# Variants of an antibody against a TNase-like protein

The target is a TNase-like domain-containing protein from Candidatus Woesearchaeota archaeon.

Target sequence: MKAYYLLPLIILISSCSIYFEPEFNLTNEVRIYQVIDGDTFIASGGEYVRIIGIDAPEKKQEGYHEATDFLREFEGKTVILEEENKNRDKFGRLLRHAYVDNQSLAVALLENKHAVIYSSYNGTYYEEFLAAAK

Starting antibody Fv, heavy chain (H:) and light chain (L:): VH: QVQLVQSGAEVKKPGSSVKVSCKASGYIDEYSSINWVRQAPGQGLEWMGEILLLDGDTYYNEKFKAKATITADKSTSTAYMELSSLRSEDTAVYYCARAKLGTPKYFDYWGQGTTVTVSS VL: DIQMTQSPSSLSASVGDRVTITCRASQDINRFLNWYQQKPGKAPKLLIYYSFSLQSGVPSRFSGSGSGTDFTFTISSLQPEDIATYFCQQYDDLPLTFGGGTKVEIK

The predicted pose of the binder on its target:
């Protein structure tokens, strides 16, 4: 006798076109459309988002695939974004804290050893990030 | 609405240099880059490098790093590319193109191209 | 460097024909691929970005698809004004690289 499990619901990933709206049309609630690496993703509005306060391995560095795959588990989910100081870095990426279901993605990455605290970060959540990195 | 207007055609001798200009008319977002793309006669397109308008940082295709120097002057909204030690294989049309940063990269505005001919 | 292999290098078709052009990347580039049209003596013009997104003002007969390494560009019904060379371009990694181009002519 074998137990049968319900198959997980297959969520059809929409292949909707990414559209680029003017910045003034952005909201703080977006979807993760595509993960680039452990600290960078494309939001549903087509903007690149760089997660504040952490540094994940880049392509060709050890741990890149693990960090990237961890963040990919959140693709398609609703993310709440929070600005701290700067809106954008020199590459035009949005600098944001990112939350899924009230959980900081930065904290999750730090706790799972997929990122380290960014060397010059001393902002609002520094102590929380220190605790998460332990 | 942006127009990229390039300097005129150049005929040069081997061993000389040339400086091509690319002037932006209209508003260009400071989170933009100006890219240089070459097309040799009857050939495809080759990306040579870019300059970020916000801080002037440059990124080069390694193939062209010793050949090309990319600069910009914010006060005149003009980017430049200087080609040194010209040889006959440097004969090509050189385009400048704008990319908006912080989004997937594509070239939405192009200059008309500058033909550089290197002949002895 | 990411190599972009574009095929065919040229084609001839009749007005109203469906035209298909392919690009293959030497590695997975996700959907970071653009398509350009270049008419003789003119600068390239962006048609499609992010593999399938149509640029504003581009006719709907143009389309793109694909992800990973294999990409397709289609003209659903070829028009006389579509005589041009078409290029794919990847932007997954520097240096940015183009396919070799496909020259499209009318029979």
């Amino acid at each position: 006798m074998k137990a049968y499990y319900l198959l997980p619901l297959i969520i059809l990933i929409s292949s909707c076109s990414i559209y680029f709206e003017p910045e003034f049309n952005l909201t703080n609630e977006v979807r993760i459309y595509q993960v680039i690496d452990g600290d960078t993703f494309i939001a549903s509005g087509g903007e690149y988002v760089r997660i504040i306060g952490i540094d994940a391995p880049e392509k060709k560095q050890e741990g890149y695939h693990e960090a990237t795959d961890f963040l990919r588990e959140f693709e398609g989910k609703t993310v709440i974004l929070e600005e701290e100081n700067k809106n954008r870095d020199k590459f035009g990426r949005l600098l944001r804290h990112a939350y899924v279901d009230n959980q900081s993605l930065a904290v999750a990455l730090l706790e799972n050893k997929h990122a380290v605290i960014y060397s010059s970060y001393n902002g609002t959540y520094y102590e929380e990030f220190l605790a998460a990195a332990k | 609405q942006v127009q990229l207007v390039q300097s005129g055609a150049e005929v040069k001798k081997p061993g000389s240099s040339v400086k091509v200009s690319c002037k932006a008319s209209g508003y260009i977002d400071e989170y933009s880059s100006i890219n240089w793309v070459r097309q040799a006669p009857g050939q495809g397109l080759e990306w040579m490098g870019e300059i970020l308008l916000l801080d002037g940082d440059t990124y080069y295709n390694e193939k062209f790093k010793a050949k090309a120097t990319i600069t910009a002057d914010k006060s005149t909204s003009t980017a430049y590319m200087e080609l040194s030690s010209l040889r006959s294989e440097d004969t090509a049309v050189y385009y400048c193109a704008r990319a908006k940063l912080g989004t997937p990269k594509y070239f939405d505005y192009w200059g008309q191209g500058t033909t550089v001919t290197v002949s002895s | 460097d990411i190599q972009m292999t574009q095929s065919p290098s040229s084609l001839s078709a009749s007005v109203g024909d469906r035209v298909t052009i392919t690009c293959r990347a030497s590695q997975d580039i996700n959907r970071f691929l653009n398509w350009y049209q270049q008419k003789p003596g003119k600068a390239p013009k962006l048609l499609i970005y992010y593999s399938f997104s149509l640029q504003s003002g581009v006719p709907s007969r143009f389309s793109g698809s694909g992800s990973g390494t294999d990409f397709t560009f289609t003209i659903s019904s070829l028009q006389p004004e579509d005589i041009a060379t078409y290029f794919c371009q990847q932007y997954d990694d520097l240096p940015l690289t183009f396919g070799g181009g496909t020259k499209v002519e009318i029979k």

Every structure and binding change described here is computed by a model that scores predicted interfaces; none is measured.

## L:S53L and L:Y91I

Q: L:Ser53, in CDR-L2, grazes the target's Ser17 and Ile18. L:Tyr91, in CDR-L3, lightly touches the target's Tyr48. What happens when they become leucine and isoleucine?

A: The variant is predicted to strengthen binding, so both mutations are carried forward. Neither new side chain holds a lasting contact. The gains are at neighbors: H:Thr103 now packs against the target's Gly46 and Glu47, and L:Tyr50 against its Ile42. The old contacts were slight, so little was probably lost, but the model doesn't show which mutation helps.

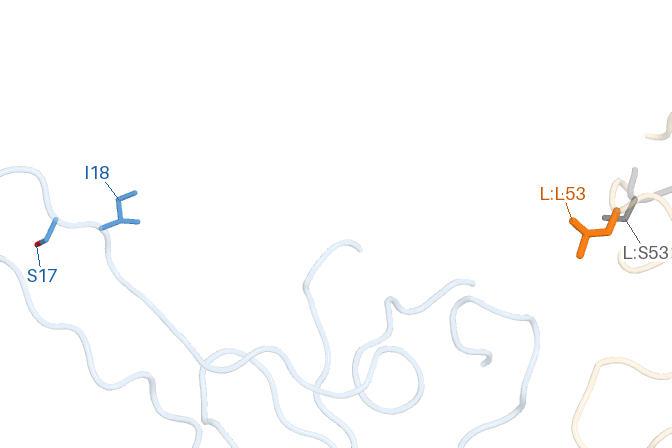
L:S53L near the target's Ser17 and Ile18, with the old side chain in gray, the new one in orange and the target's residues in blue. These views use one predicted model apiece and draw its polar contacts as dashes; the description keeps to bonds found in a majority of the models.

## H:Y31W, H:L101I and L:F32Y

Q: H:Tyr31, in CDR-H1, packs on the target's Arg88 and Gly92. H:Leu101, in CDR-H3, covers its Phe91, and L:Phe32, in CDR-L1, rests on Gln34, Ile36 and Ile42. Can three close relatives, tryptophan, isoleucine and tyrosine, take over?

A: Computed binding goes down sharply, and the working design stays as it was. The model can't place this variant reliably, so there are no new contacts to interpret. One possible factor is the hydroxyl that L:Tyr32 brings toward two isoleucines, but the three mutations can't be separated.

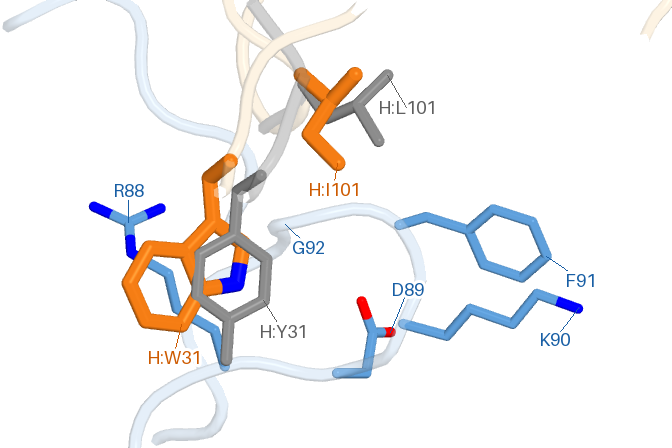
H:Y31W and H:L101I beside the target's Arg88, Asp89, Lys90, Phe91 and Gly92.

## H:A99M and H:P104I

Q: Both residues are in CDR-H3. H:Ala99 has no lasting contact with the target, while H:Pro104 packs on the target's Ile42 and Tyr48. Do methionine and isoleucine improve on them?

A: Predicted affinity is essentially unchanged, and neither mutation is kept. H:Met99 still makes no lasting contact. H:Ile104 packs on Ile42 and Gly46 and adds a backbone-to-backbone hydrogen bond with Gly46. Meanwhile, H:Thr103 lets go of Gly46 and L:Tyr50 of Ile42, so gains and losses may simply cancel.

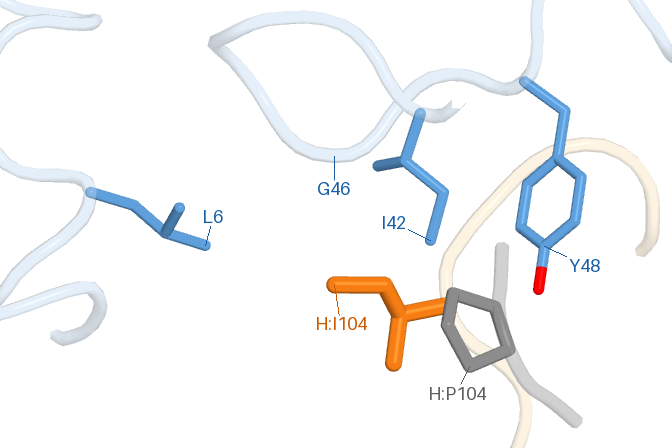
H:P104I near the target's Leu6, Ile42, Gly46 and Tyr48, with the old binder laid onto the new pose.

## H:P104I, H:Y106G and L:L94K

Q: H:P104I returns, now with two mutations at positions that don't steadily touch the target: H:Tyr106 in CDR-H3 and L:Leu94 in CDR-L3. Does the new company matter?

A: This time predicted binding is stronger, and all three mutations join the working design. H:Ile104 again packs on Ile42 and Gly46 and forms the backbone hydrogen bond with Gly46, though H:Thr103 loses its contact there. H:Gly106 and L:Lys94 remain without lasting contacts. The pose shifts, and the contacts don't show how the three share the gain.

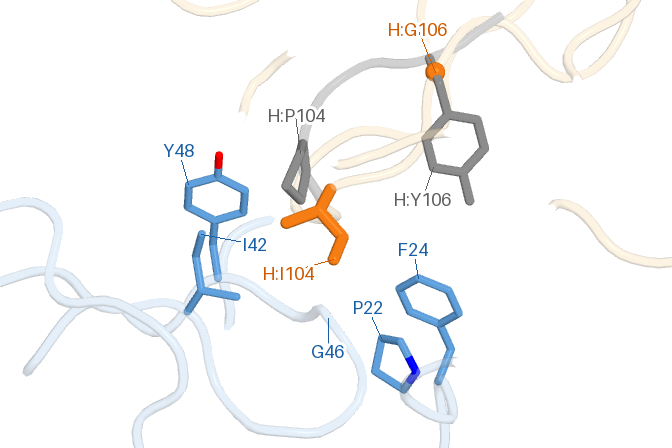
H:P104I and H:Y106G near the target's Pro22, Phe24, Ile42, Gly46 and Tyr48, with the old binder laid onto the new pose.

## H:K105Y and L:K94F

Q: H:Lys105, in CDR-H3, and L:Lys94, in CDR-L3, both lack a steady partner on the target. What if each becomes aromatic?

A: Computed binding goes up, and both mutations are carried forward. The side chain of H:Tyr105 now hydrogen-bonds to the backbone of the target's Gly45, a plausible source of the gain, while L:Phe94 still finds no lasting contact. The pose shifts again, with one apparent cost: H:Lys100 ends up close to the target's Arg88, and like charges repel.

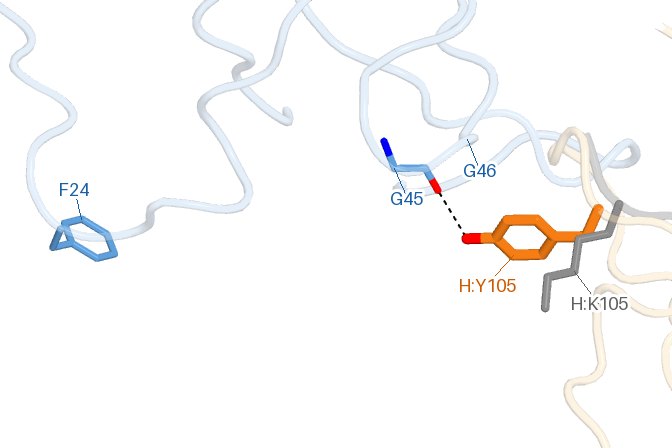
H:K105Y near the target's Phe24, Gly45 and Gly46.

## H:Y31M and H:L52E

Q: H:Tyr31 still packs on the target's Arg88 and Gly92, and H:Leu52, in CDR-H2, on its Phe91. Would methionine and glutamate serve there?

A: Predicted affinity decreases by a large margin, and the working design stands. The model gives no dependable placement, so the new contacts are unknown. Glutamate probably suits this spot poorly, since it sets a charge against the greasy ring of Phe91, but H:Y31M may share the blame.

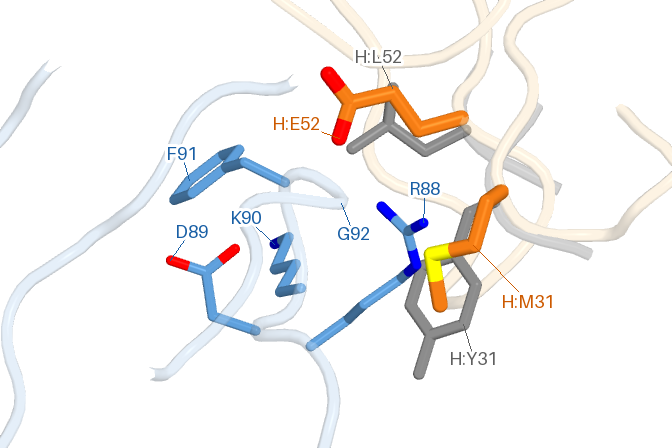
H:Y31M and H:L52E near the target's Arg88, Asp89, Lys90, Phe91 and Gly92, with the variant laid onto the working design's pose.

## H:Y59L and H:L101R

Q: H:Tyr59, in CDR-H2, brushes the target's Lys90 and Phe91, and H:Leu101 packs on Phe91. Can leucine and arginine replace them?

A: The variant is predicted to weaken binding, and it is set aside. H:Leu59 makes no lasting contact, and H:Arg101 only skims Phe91 and Gly92. The salt bridges from H:Asp55 and H:Asp57 to Lys90 also disappear. Arginine likely fits badly because it adds positive charge to a target surface that already carries Arg88 and Lys90.

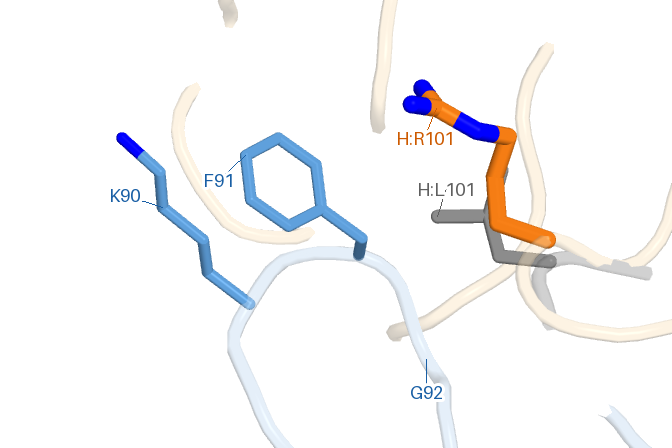
H:L101R near the target's Lys90, Phe91 and Gly92.

## H:I104P and L:F32L

Q: H:Ile104 packs on the target's Ile42, Gly46 and Tyr48 and keeps its backbone hydrogen bond with Gly46. L:Phe32 lies on Gln34, Ile36 and Ile42. What follows if proline comes back and the ring gives way to leucine?

A: Predicted binding is much weaker, and neither mutation is kept. H:Pro104 packs only on Tyr48, and L:Leu32 merely grazes that same residue. H:Tyr105 loses its hydrogen bond to Gly45. New contacts from H:Tyr59 to Lys90 and Phe91, and from H:Thr103 to Glu47, don't make up for this, nor does H:Lys100 moving away from Arg88. Leucine is perhaps too small to cover what phenylalanine covered.

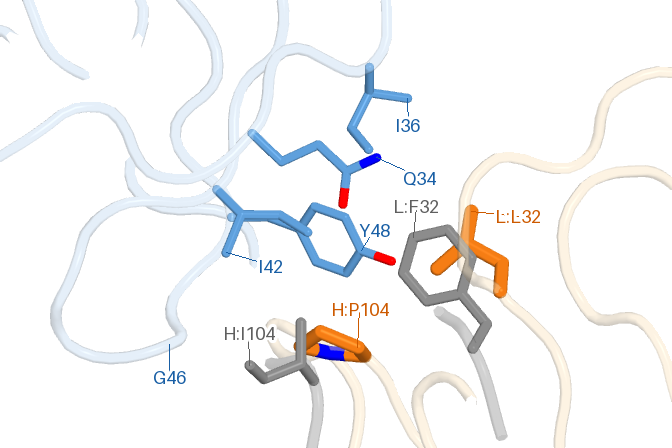
H:I104P and L:F32L near the target's Gln34, Ile36, Ile42, Gly46 and Tyr48.

## H:Y59K and H:L101F

Q: Here H:Tyr59, with its light touch on the target's Lys90 and Phe91, becomes lysine, and H:Leu101 becomes phenylalanine. Does a larger greasy group over Phe91 help?

A: Computed binding drops steeply, so the working design is unchanged. H:Phe101 does pack on Phe91 and also on Gly92, while H:Lys59 has no lasting contact. The contacts alone don't account for so large a fall, though a lysine near the target's Lys90 may be repelled.

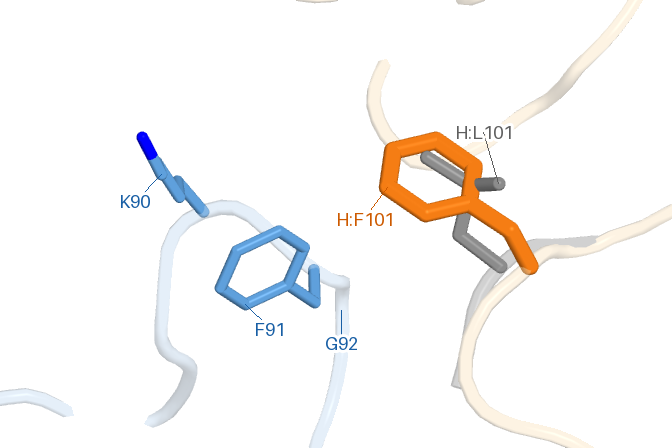
H:L101F near the target's Lys90, Phe91 and Gly92.

## H:L101H and L:F32N

Q: What if two greasy contacts, H:Leu101 on the target's Phe91 and L:Phe32 on its Gln34, Ile36 and Ile42, become polar histidine and asparagine?

A: Predicted affinity is far lower, and both mutations are dropped. H:His101 barely reaches Phe91 and Gly92, and L:Asn32 just grazes Tyr48. Small, polar asparagine is likely a poor partner for the two isoleucines.

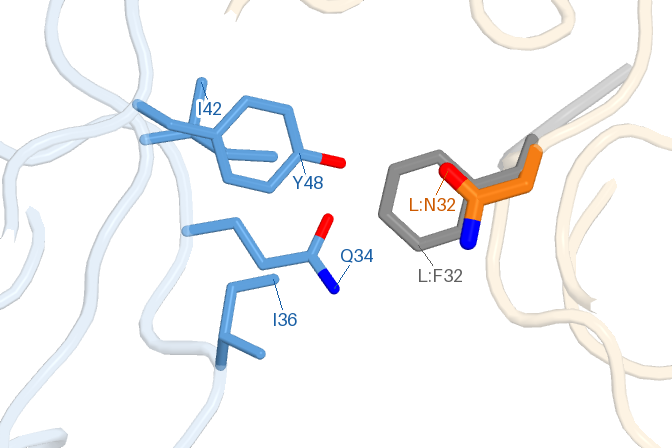
L:F32N near the target's Gln34, Ile36, Ile42 and Tyr48.

## H:L54I and H:G102S

Q: H:Leu54, in CDR-H2, packs on the target's Lys90. H:Gly102, in CDR-H3, forms backbone-to-backbone hydrogen bonds with Tyr48 and Phe91. Are isoleucine and serine close enough substitutes?

A: The variant is predicted to weaken binding severely, and the working design holds. Yet H:Ile54 still packs on Lys90, and H:Ser102 keeps both backbone bonds while packing on Gly92. H:Tyr31 even gains Lys90, and H:Lys100 leaves Arg88. The pose shifts, and the contacts don't explain the loss; crowding by the side chain added at position 102 is one possibility.

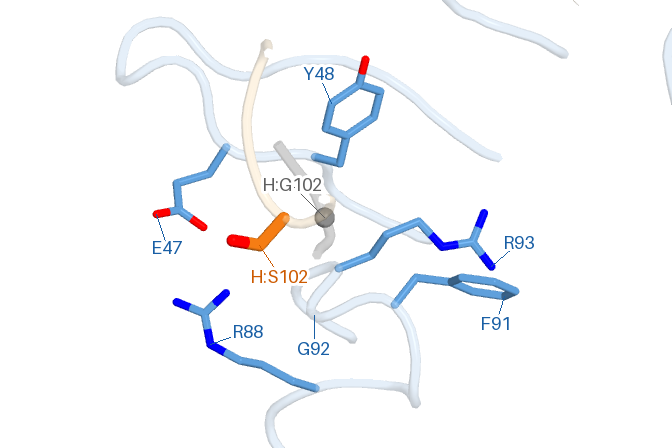
H:G102S near the target's Glu47, Tyr48, Arg88, Phe91, Gly92 and Arg93.

## H:Y31R, H:L54S and H:G102N

Q: Three contacts change together: H:Tyr31 on the target's Arg88 and Gly92, H:Leu54 on Lys90, and the backbone bonds of H:Gly102 to Tyr48 and Phe91. How do arginine, serine and asparagine fare?

A: Predicted binding is again far weaker, and none of the three is kept. With no trustworthy pose, the new contacts can't be read. H:Arg31 would probably be repelled by Arg88, but the variant doesn't isolate that effect.

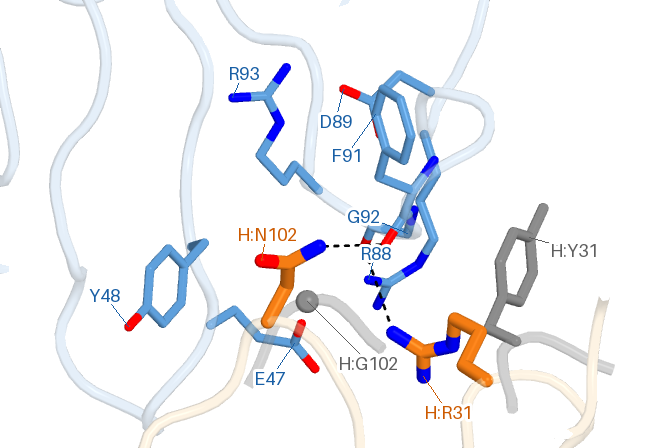
H:Y31R and H:G102N near the target's Glu47, Tyr48, Arg88, Asp89, Phe91, Gly92 and Arg93.

## H:T103L and L:F32M

Q: H:Thr103, in CDR-H3, grazes the target's Gly46, Glu47 and Tyr48, while L:Phe32 packs on Gln34, Ile36 and Ile42. Do leucine and flexible methionine do better?

A: Predicted affinity is lower, and the working design stays. H:Leu103 packs on Glu47, but L:Met32 only skims Gln34, Ile42 and Tyr48. L:Asn30 gains Gln34, L:Asp92 gains a salt bridge with Lys59, and H:Lys100 moves off Arg88. Against that, H:Leu101 loses Phe91 and H:Tyr105 loses Gly45. Methionine, lacking a flat ring, may cover the patch less well.

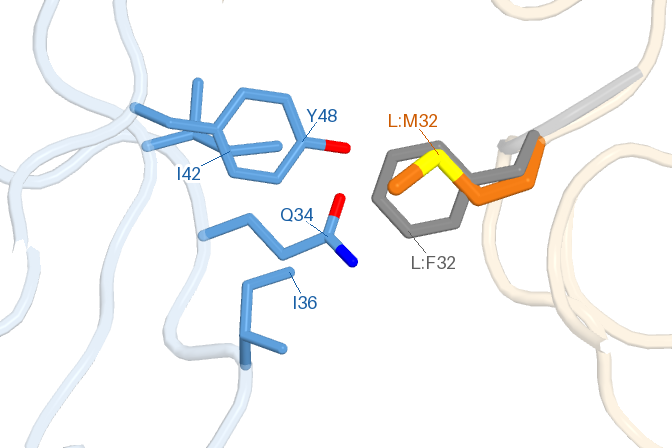
L:F32M near the target's Gln34, Ile36, Ile42 and Tyr48, with the old binder laid onto the new pose.

## H:A99E, H:Y105K and L:L53G

Q: H:Ala99 and L:Leu53 have no lasting contact, while the side chain of H:Tyr105 hydrogen-bonds to the backbone of the target's Gly45. What if they become glutamate, glycine and lysine, respectively?

A: Computed binding goes down, and the mutations are not adopted. H:Glu99 touches nothing steadily, H:Lys105 only brushes Pro22, and L:Gly53 grazes Cys16 and Phe20. In a shifted pose, H:Ile104 and L:Tyr49 pack on Phe20 and H:Lys100 leaves Arg88. Losing the tyrosine's hydrogen bond is a likely part of the cost.

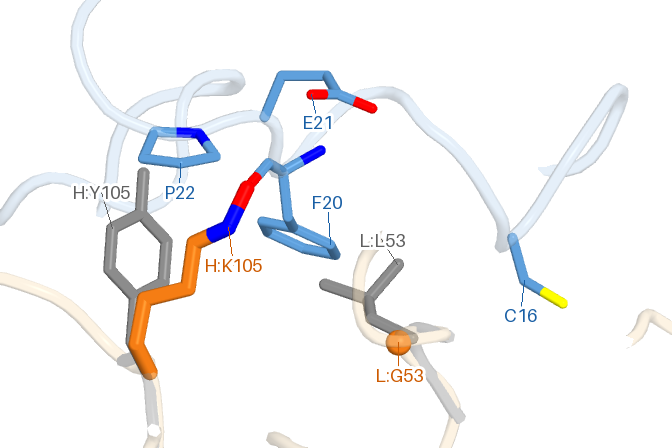
H:Y105K and L:L53G near the target's Cys16, Phe20, Glu21 and Pro22, with the old binder laid onto the new pose.

## The overall best design

The best design is the one that gained H:K105Y and L:K94F. Relative to the start it carries H:P104I, H:K105Y, H:Y106G, L:S53L, L:Y91I and L:L94F, and its predicted binding is far stronger.

Final design: VH: QVQLVQSGAEVKKPGSSVKVSCKASGYIDEYSSINWVRQAPGQGLEWMGEILLLDGDTYYNEKFKAKATITADKSTSTAYMELSSLRSEDTAVYYCARAKLGTIYGFDYWGQGTTVTVSS VL: DIQMTQSPSSLSASVGDRVTITCRASQDINRFLNWYQQKPGKAPKLLIYYSFLLQSGVPSRFSGSGSGTDFTFTISSLQPEDIATYFCQQIDDFPLTFGGGTKVEIK

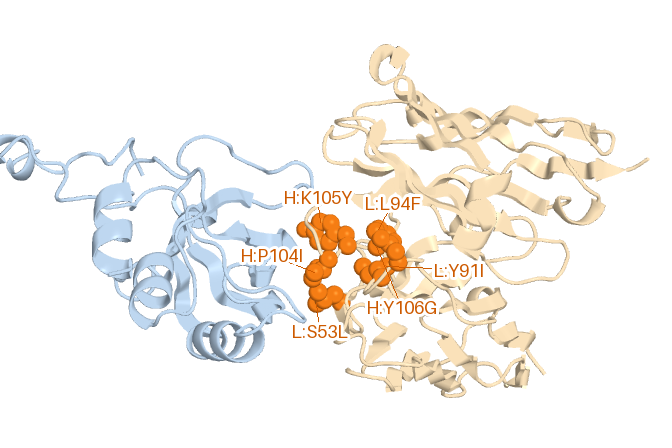
The whole final complex, with the target in pale blue, the binder in pale orange and the side chains that differ from the start as orange spheres.

## What this target wants from a binder

The predictions favor a greasy, aromatic residue at L:32, over the target's Gln34, Ile36 and Ile42. Tyrosine, leucine, asparagine and methionine all appear in weaker variants, though always beside other mutations.

Around Phe91, they favor leucine at H:52 and H:101. Every replacement tried at H:101, whether greasy, polar or charged, came in a weaker variant. Nearby, H:Asp55 and H:Asp57 suit Lys90 by charge, and H:Leu54 packs on it. Tyrosine is the safer choice at H:31 and H:59, and added positive charge near Arg88 and Lys90 is best avoided.

In CDR-H3, they favor keeping glycine at H:102, where both larger residues accompany large predicted losses. Isoleucine at H:104 adds contacts with Gly46, but its benefit depends on the mutations around it. Tyrosine at H:105 can reach the backbone of Gly45, and the variant that returns it to lysine is predicted to bind less well.